The target is an Activator of HSP90 ATPase 1 family protein from Bacteroidota.

Target sequence: MDRTKIELEYIFRASPALLYTFFTTPAALVRWFCDEVDINGTTYTFVWSGSEEVAELVEDIENELVRFEFEDYEPGEYLELKMEKSPVTGETILTITDFCDADEVDDQRQLWDSQMKQLRQETGG

Starting binder: MSLKELIKLFRKLLSKDPKEKVESEYIKLHEEFKELGIPPKEGIRILSKEVLKEDGVDDDELFDYVYKKMTRRIFRAMRLEFLRRLSR

The predicted pose of the binder on its target:
């Protein structure tokens, strides 16, 4: 099974602090990512259409970086969301590191593009 | 939908070219699991075993591959469906 790392960048007008809230808070997550989410310690249980997907928040640097390890990822794989303020424009650069099947990179990119469009709408651009 | 029909749909979706847009068919499979009262990962596990059994395959690595590939595809479809519901 061929798994590959992908890295995507998106630009937001929203601050790193606002984006961080949207990655870690149930009330914000349900506006762009999932139908429901329950957080117990570092365990996030996301729900889509009544079906659960569990992830562990394994790294959490407030306003800078969150890293999740999903149950169905391979050992050593993760989803990472890194937030940096551009020194030139003052905009936020969001770098997403994810893993997917090598033959599904375009599908995964299209998913993230769609989700980031929704996140941008929810965070003011 | 009967078990035989579910296996046929699962096999079709497993063999799909990833460039084909069949998100609605993954959602249909998921809805069938809900109607049966089965968690989707359990349903995927059952159908993965049934498909391989029909092919005469008893291989833990191939089972793991089929299970994970279909789980990932179904959840991706559900993530996209969520976005579609938000935009209505």

All structures and changes in binding described here are computed, not measured.

## Mutant 1

In the binder, histidine 30 goes to phenylalanine, tyrosine 65 to leucine and arginine 76 to tyrosine. On the target, the histidine hydrogen-bonds to Ser51, the original tyrosine rests against Met1, and the arginine engages Glu104 and Gln108. What happens to predicted binding is that it goes down. The new rings keep some packing but none of those polar bonds, a likely cost, and the leucine hardly reaches the target.

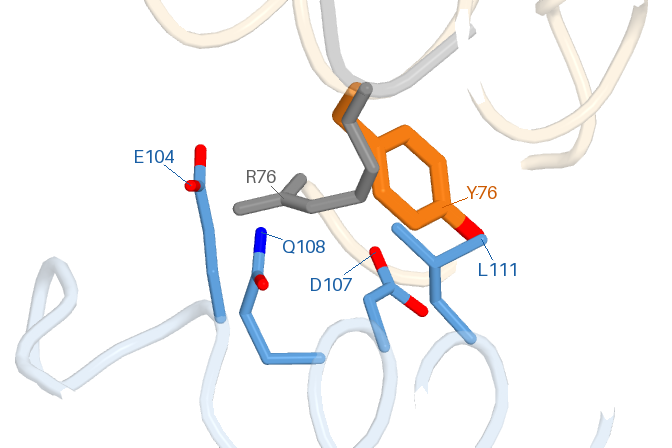
Arginine 76 (gray) to tyrosine (orange), with target Glu104, Asp107, Gln108 and Leu111 in blue. The close-ups each come from a single predicted structure, whose polar contacts are dashed; only those that persist from model to model count as bonds in the text.

## Mutant 2

Leucine 80, against target Leu111, becomes phenylalanine, and phenylalanine 82, spanning the target's Trp32 to Asp35 stretch and Trp48, becomes leucine. With both present, the binder's grip is predicted to hold. Position 80 gains target Gln110 while position 82 covers less of its patch, so the two may offset each other. Neither is kept.

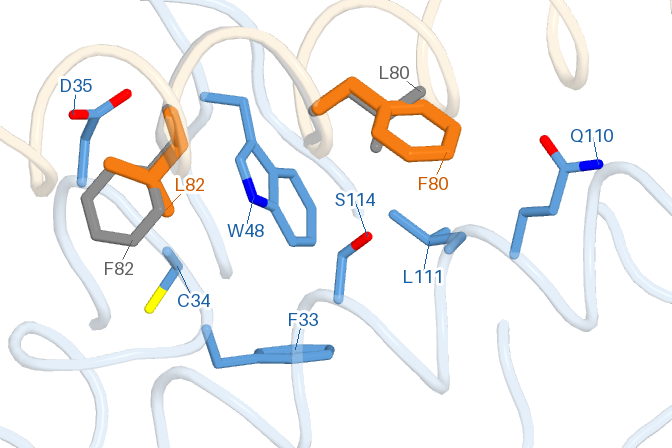
Phenylalanine 82 to leucine and leucine 80 to phenylalanine, with target Phe33, Trp48, Gln110 and Leu111.

## Mutant 3

Arginine 72 goes to threonine, methionine 78 to leucine and leucine 80 to methionine. The arginine pairs with target Glu74 and Asp101 but also presses against Arg3; the others lie on target Trp48 and Ser51, and on Leu111, respectively. In the prediction, this mutant outbinds the starting binder, and it becomes the working design.

The threonine gives up the salt bridges but escapes the neighboring positive charge. Leu78 keeps target Trp48, and Met80 extends to target Ser114. Less repulsion and broader packing could both contribute.

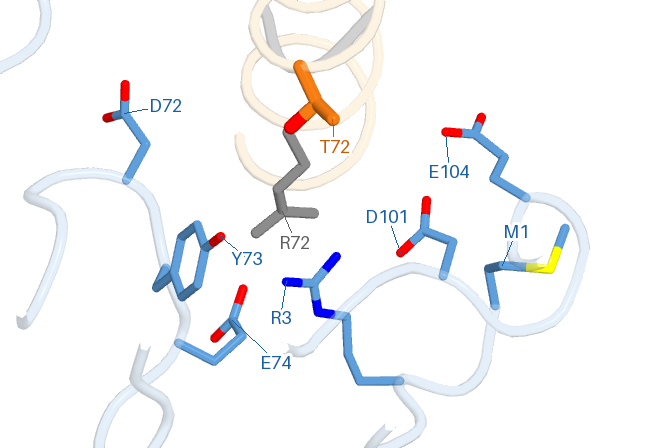
Arginine 72 to threonine, with target Arg3, Glu74, Asp101 and Glu104.

## Mutant 4

Lysine 69 goes to aspartate, phenylalanine 75 to tyrosine and leucine 78 to alanine. The lysine bridges target Asp101, Asp103 and Glu104, and the other two share target Trp48. Computed binding drops sharply. Asp69 now faces a like charge in target Glu104, and packing against the tryptophan all but disappears. Either could account for the loss.

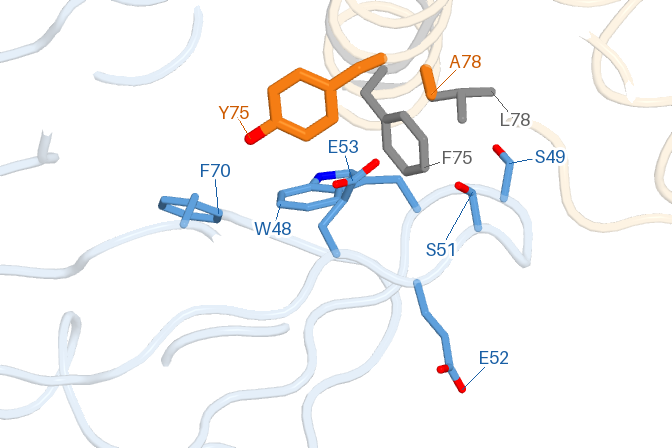
Phenylalanine 75 to tyrosine and leucine 78 to alanine, with target Trp48, Ser51 and Glu53.

## Mutant 5

Lysine 53, which has no lasting target contact, becomes glutamate, and leucine 83, nestled against target Ser114, Gln115 and Gln118, becomes proline. Given these mutations, the hold is expected to loosen. Proline only grazes that target helix and, lacking a backbone amide hydrogen, probably also unsettles the binder's fourth helix, which supplies most of the interface.

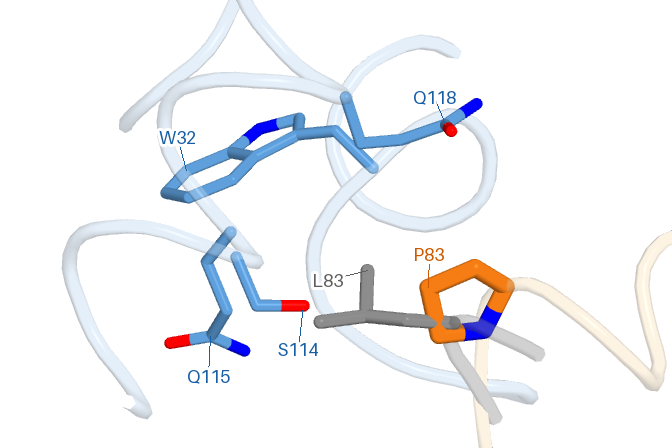
Leucine 83 to proline, with target Ser114, Gln115 and Gln118.

## Mutant 6

Lysine 69, in the target's acidic cluster, goes to isoleucine, and phenylalanine 75, over target Trp48 and the Ser51 to Glu53 strand, to tyrosine. The modelled binder falls far short of the working design. The tyrosine bonds to the backbone of target Glu52 but leaves the tryptophan. Isoleucine forms no salt bridges, suggesting that simply removing this charge may be costly.

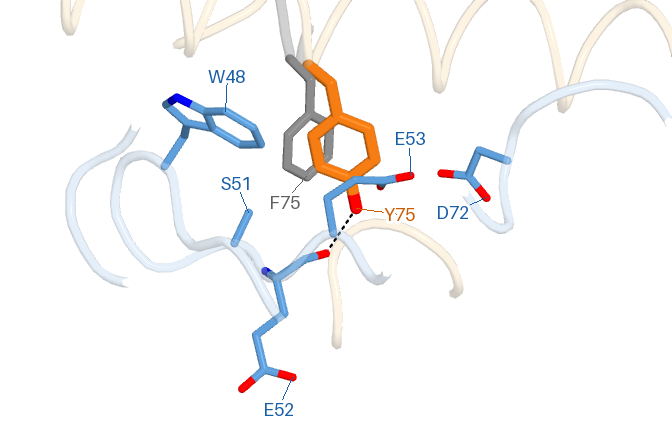
Phenylalanine 75 to tyrosine, with target Trp48, Ser51, Glu52 and Glu53.

## Mutant 7

Lysine 68, paired with target Glu74, becomes glutamate. Arginine 76, which bonds to target Glu104 and Gln108 while lying across Asp107 and Leu111, becomes lysine. What happens to predicted binding is a steep fall. Glu68 presumably repels its former partner. Lys76 keeps the polar bonds but loses the packing, so charge alone may not replace arginine's broad guanidinium group.

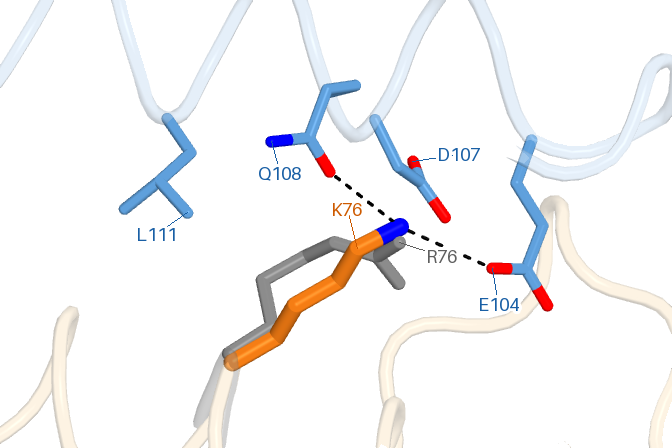
Arginine 76 to lysine, with target Glu104, Asp107, Gln108 and Leu111.

## Mutant 8

Arginine 76 goes to asparagine, glutamate 81 to lysine and leucine 86 to phenylalanine. On the target, they respectively bridge to Glu104, brush Ser49 and rest on Gln118. With all three mutations, the predicted hold loosens greatly. Positions 81 and 86 keep much the same contacts, so suspicion falls on Asn76, which is uncharged and too short to reproduce the arginine's bonds.

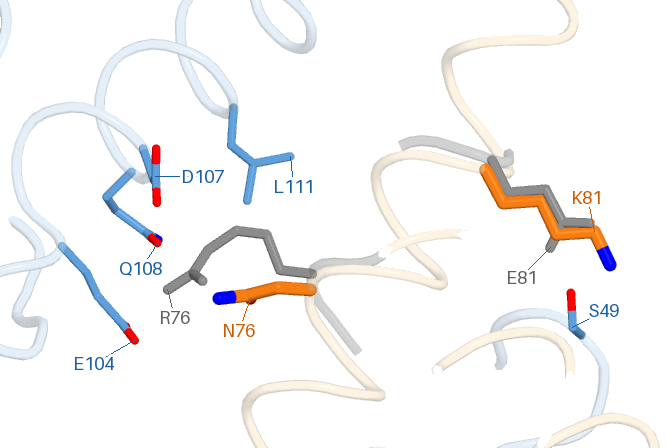
Arginine 76 to asparagine and glutamate 81 to lysine, with target Ser49, Glu104, Gln108 and Leu111.

## Mutant 9

Histidine 30 goes to glutamate, tyrosine 65 to phenylalanine and phenylalanine 82 to tryptophan. Their target partners are, in turn, Ser49 and Ser51, Met1, and the patch around Phe33. With these in place, the binder is predicted to underperform the working design. Trp82 adds a hydrogen bond to target Asp35, but position 30 loses its packing and binder Leu78 leaves target Trp48, perhaps outweighing that gain.

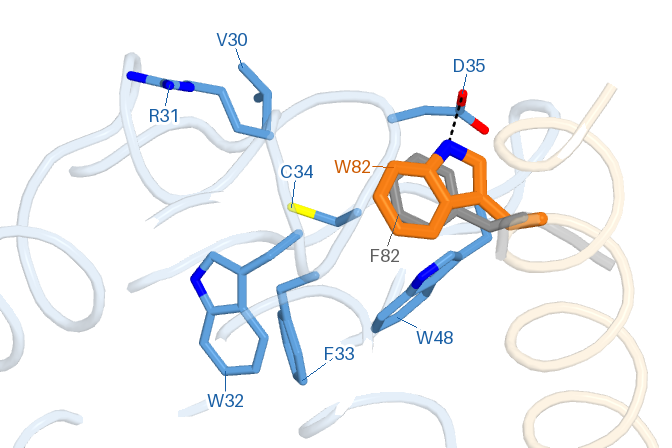
Phenylalanine 82 to tryptophan, with target Trp32, Phe33, Asp35 and Trp48.

## Mutant 10

Tyrosine 67, just brushing target Asp72, becomes tryptophan, and leucine 83, on target Ser114, Gln115 and Gln118, becomes phenylalanine. Modelled binding goes down a long way. Trp67 finds no stable partner, Phe83 misses target Gln115, and binder His30 loses its bond to target Ser51. The ring at 83 may fit poorly, though the contacts hardly explain so large a drop.

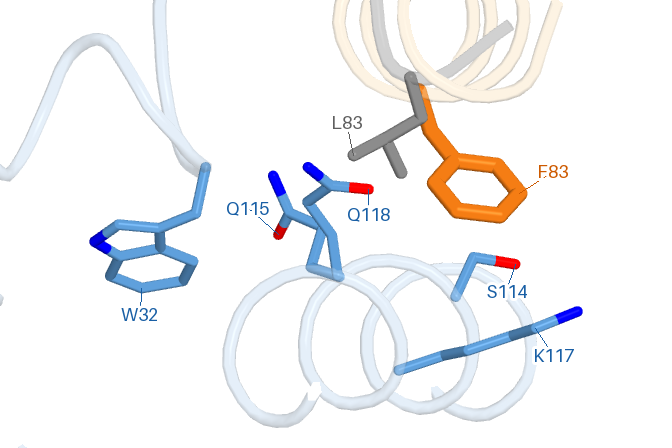
Leucine 83 to phenylalanine, with target Ser114, Gln115 and Gln118.

## Mutant 11

Phenylalanine 75 goes to serine and phenylalanine 82 to glutamine; both rings lie against target Trp48. With this pair present, the grip is expected to stay about the same. Ser75 hydrogen-bonds to target Glu53, and Gln82 still meets target Cys34 and Trp48. New hydrogen bonds from binder Lys34 and Lys41 may help compensate for the missing rings. The working design stands.

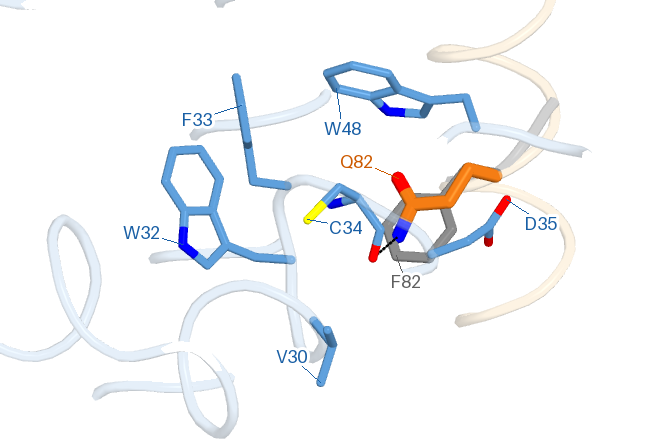
Phenylalanine 82 to glutamine, with target Phe33, Cys34 and Trp48.

## Mutant 12

Histidine 30 goes to asparagine, leucine 78 to tyrosine and methionine 80 to threonine. On the target, they touch Ser49 and Ser51, Trp48, and Leu111 and Ser114, respectively. The prediction puts this binder far behind the working design. It cannot be placed reliably on the target, so crowding by the larger tyrosine is only a guess.

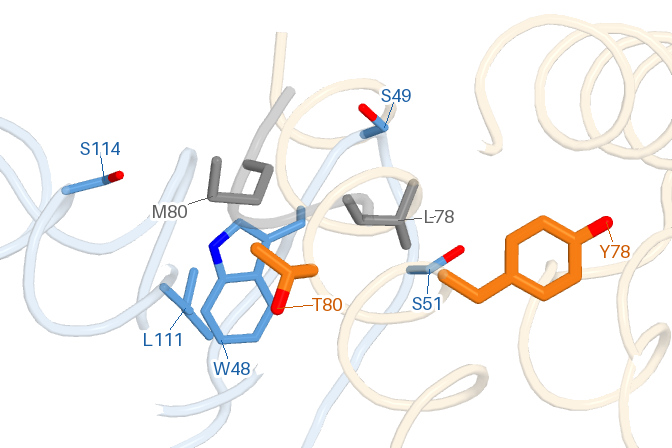
Leucine 78 to tyrosine and methionine 80 to threonine, superimposed on the working design's pose, with target Trp48, Leu111 and Ser114.

## Mutant 13

Tyrosine 67, at the edge of target Asp72, becomes leucine, and phenylalanine 75, on target Trp48 and the adjoining strand, becomes alanine. Predicted binding stays put, and neither mutation is kept. The new side chains make little contact, but binder Arg79 now pairs with target Glu53, possibly compensating. The ring again looks dispensable, which points toward binder Lys69 in mutants 4 and 6 without clearing Tyr75.

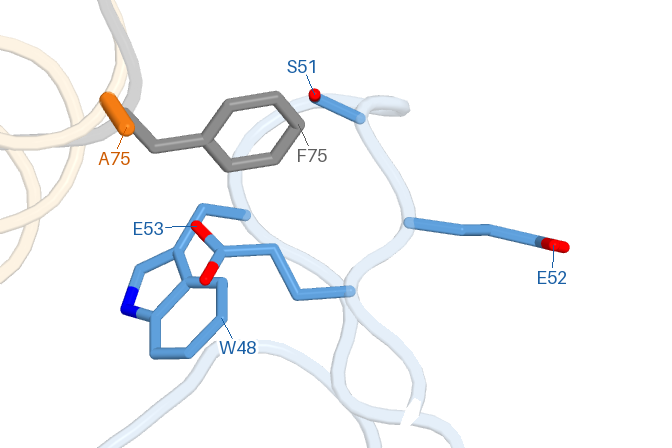
Phenylalanine 75 to alanine, with target Trp48, Ser51, Glu52 and Glu53.

## Mutant 14

Phenylalanine 82 goes to tryptophan, arginine 85 to glutamine and leucine 86 to glutamine. The first two meet target Asp35, and the third Gln118. With all three present, the computed hold is about unchanged, and none is carried forward. Trp82 reaches target Arg31 and hydrogen-bonds to Asp35, perhaps replacing the arginine's lost salt bridge, while Gln86 keeps the leucine's partner.

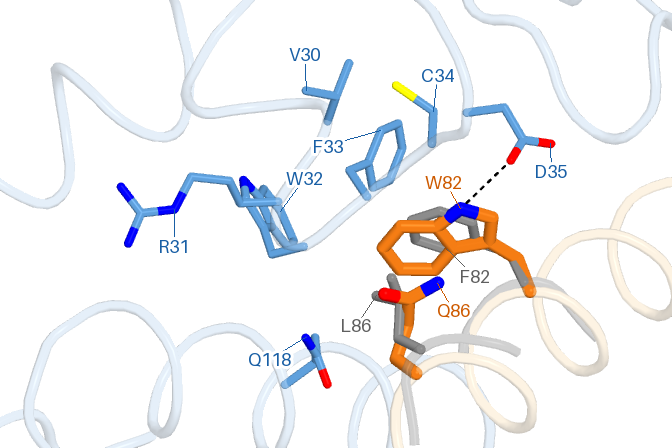
Phenylalanine 82 to tryptophan and leucine 86 to glutamine, with target Arg31, Asp35 and Gln118.

## Mutant 15

Arginine 76, bonded to target Glu104 and Gln108, becomes glutamine, and leucine 78, on target Trp48, becomes isoleucine. The modelled binder appears weaker than the working design. The isoleucine keeps its contact, but Gln76 engages only target Asp107, so losing the arginine's network is the likelier cause.

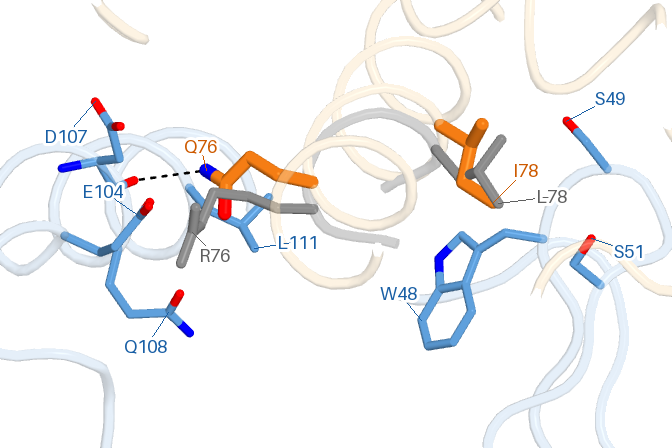
Arginine 76 to glutamine and leucine 78 to isoleucine, with target Trp48, Glu104, Asp107 and Gln108.

## Mutant 16

Lysine 41, bridging target Glu53, Glu71 and Asp72, goes to phenylalanine. Arginine 79, bonded to target Gln115 and lying along Phe33, Trp48 and Leu111, goes to glutamine. Little happens to predicted binding, and the working design stays. Phe41 settles on target Ser51, and Gln79 retains target Trp48 and Leu111. The lost polar bonds may be worth little in competition with water.

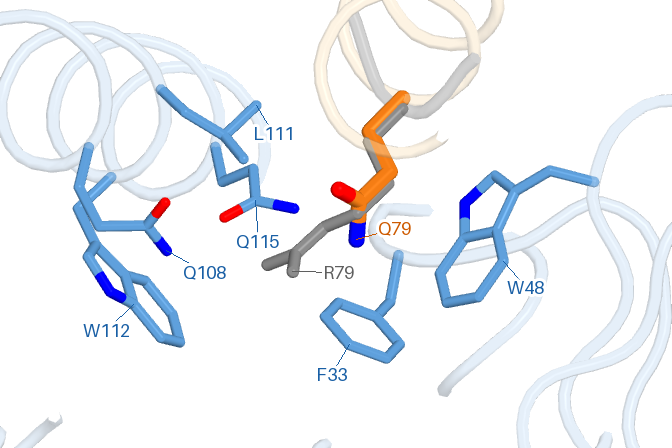
Arginine 79 to glutamine, with target Phe33, Trp48, Leu111 and Gln115.

## Mutant 17

The binder's phenylalanine 33, with no persistent target contact, becomes isoleucine, and proline 40, against target Ser51, becomes threonine. Provided both are present, the hold is predicted to tighten, and this becomes the working design. Thr40, in the third helix, keeps the packing and adds a hydrogen bond to that serine. This is a plausible source of the gain, though Ile33 could act through the binder's own fold.

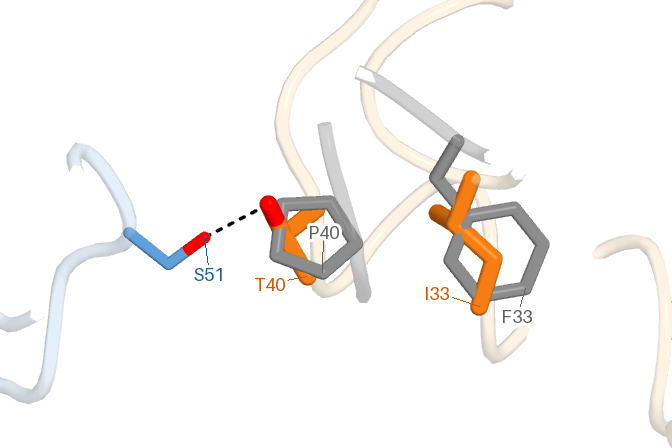
Proline 40 to threonine and phenylalanine 33 to isoleucine, with target Ser51.

## Mutant 18

Lysine 21, in a binder loop, goes to phenylalanine, and threonine 72 to tyrosine. They only skim target Gln110 and Glu104, respectively. The mutant is predicted to match the working design and is set aside. Phe21 remains peripheral, while Tyr72 lies against target Arg3 and bonds to the backbone of Asp72. Why these added contacts bring no benefit is unclear.

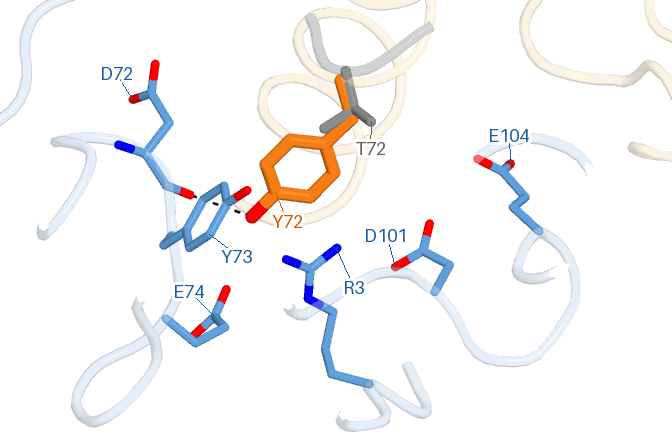
Threonine 72 to tyrosine, with target Arg3, Asp72 and Glu104.

## Mutant 19

Lysine 41, now paired with target Glu53 and Asp72, becomes arginine, and lysine 69, among target Asp101, Asp103 and Glu104, becomes asparagine. Predicted binding falls steeply, leaving no trustworthy pose to inspect. Since position 41 tolerates phenylalanine in mutant 16, removing the charge at 69 is the more probable cause.

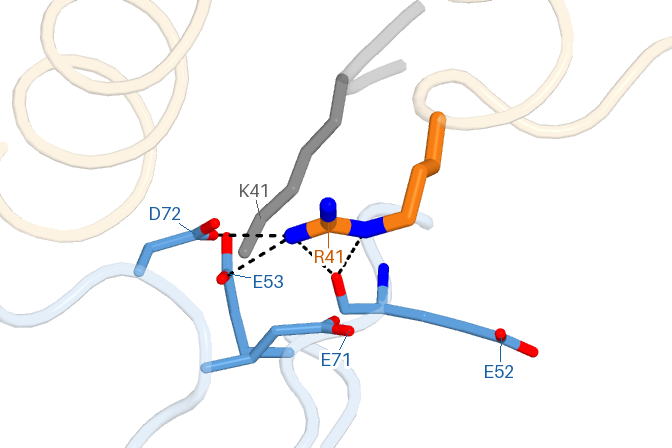
Lysine 41 to arginine, with target Glu53, Glu71 and Asp72.

## What the predictions favor

The best design is mutant 17, predicted to bind better than the start and with a confidently modelled interface. It carries phenylalanine 33 to isoleucine, proline 40 to threonine, arginine 72 to threonine, methionine 78 to leucine and leucine 80 to methionine.

Final binder: MSLKELIKLFRKLLSKDPKEKVESEYIKLHEEIKELGIPTKEGIRILSKEVLKEDGVDDDELFDYVYKKMTTRIFRALRMEFLRRLSR

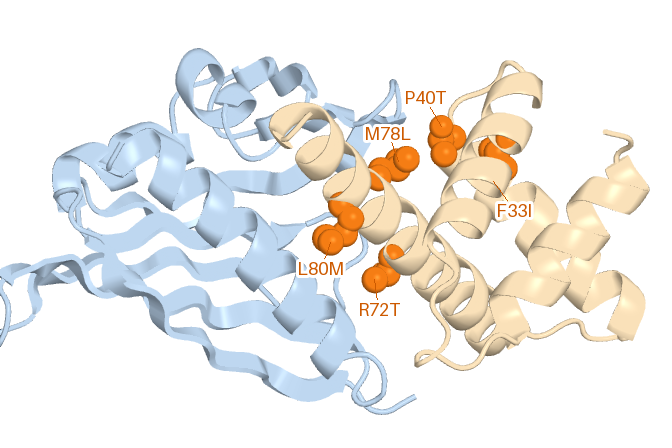
The final complex, with the target pale blue, the binder pale orange and side chains changed from the start as orange spheres.

Because the mutations always come in groups, preferences at single positions are inferences. The predictions most consistently favor two positive charges on the binder's fourth helix: Lys69, facing target Asp101, Asp103 and Glu104, and Arg76, which both bonds and packs between target Glu104 and Leu111. They also favor leucine at 78, against target Trp48, and at 83, against target Ser114, Gln115 and Gln118. Every mutant replacing one of these four has weaker predicted binding, as does every one replacing binder His30, beside target Ser49 and Ser51.

The predicted gains accompany a small hydrogen-bonding side chain at binder position 40, a neutral one at 72 near target Arg3, and flexible methionine at 80. Positions 75 and 82 accept smaller or polar residues despite their broad contacts, and 41, 79 and 85 also show some latitude. The changes to avoid, on these predictions, are loss of charge at 69, anything shorter than arginine at 76, acidic residues at 68 or 69, and proline or a bulky ring at 83.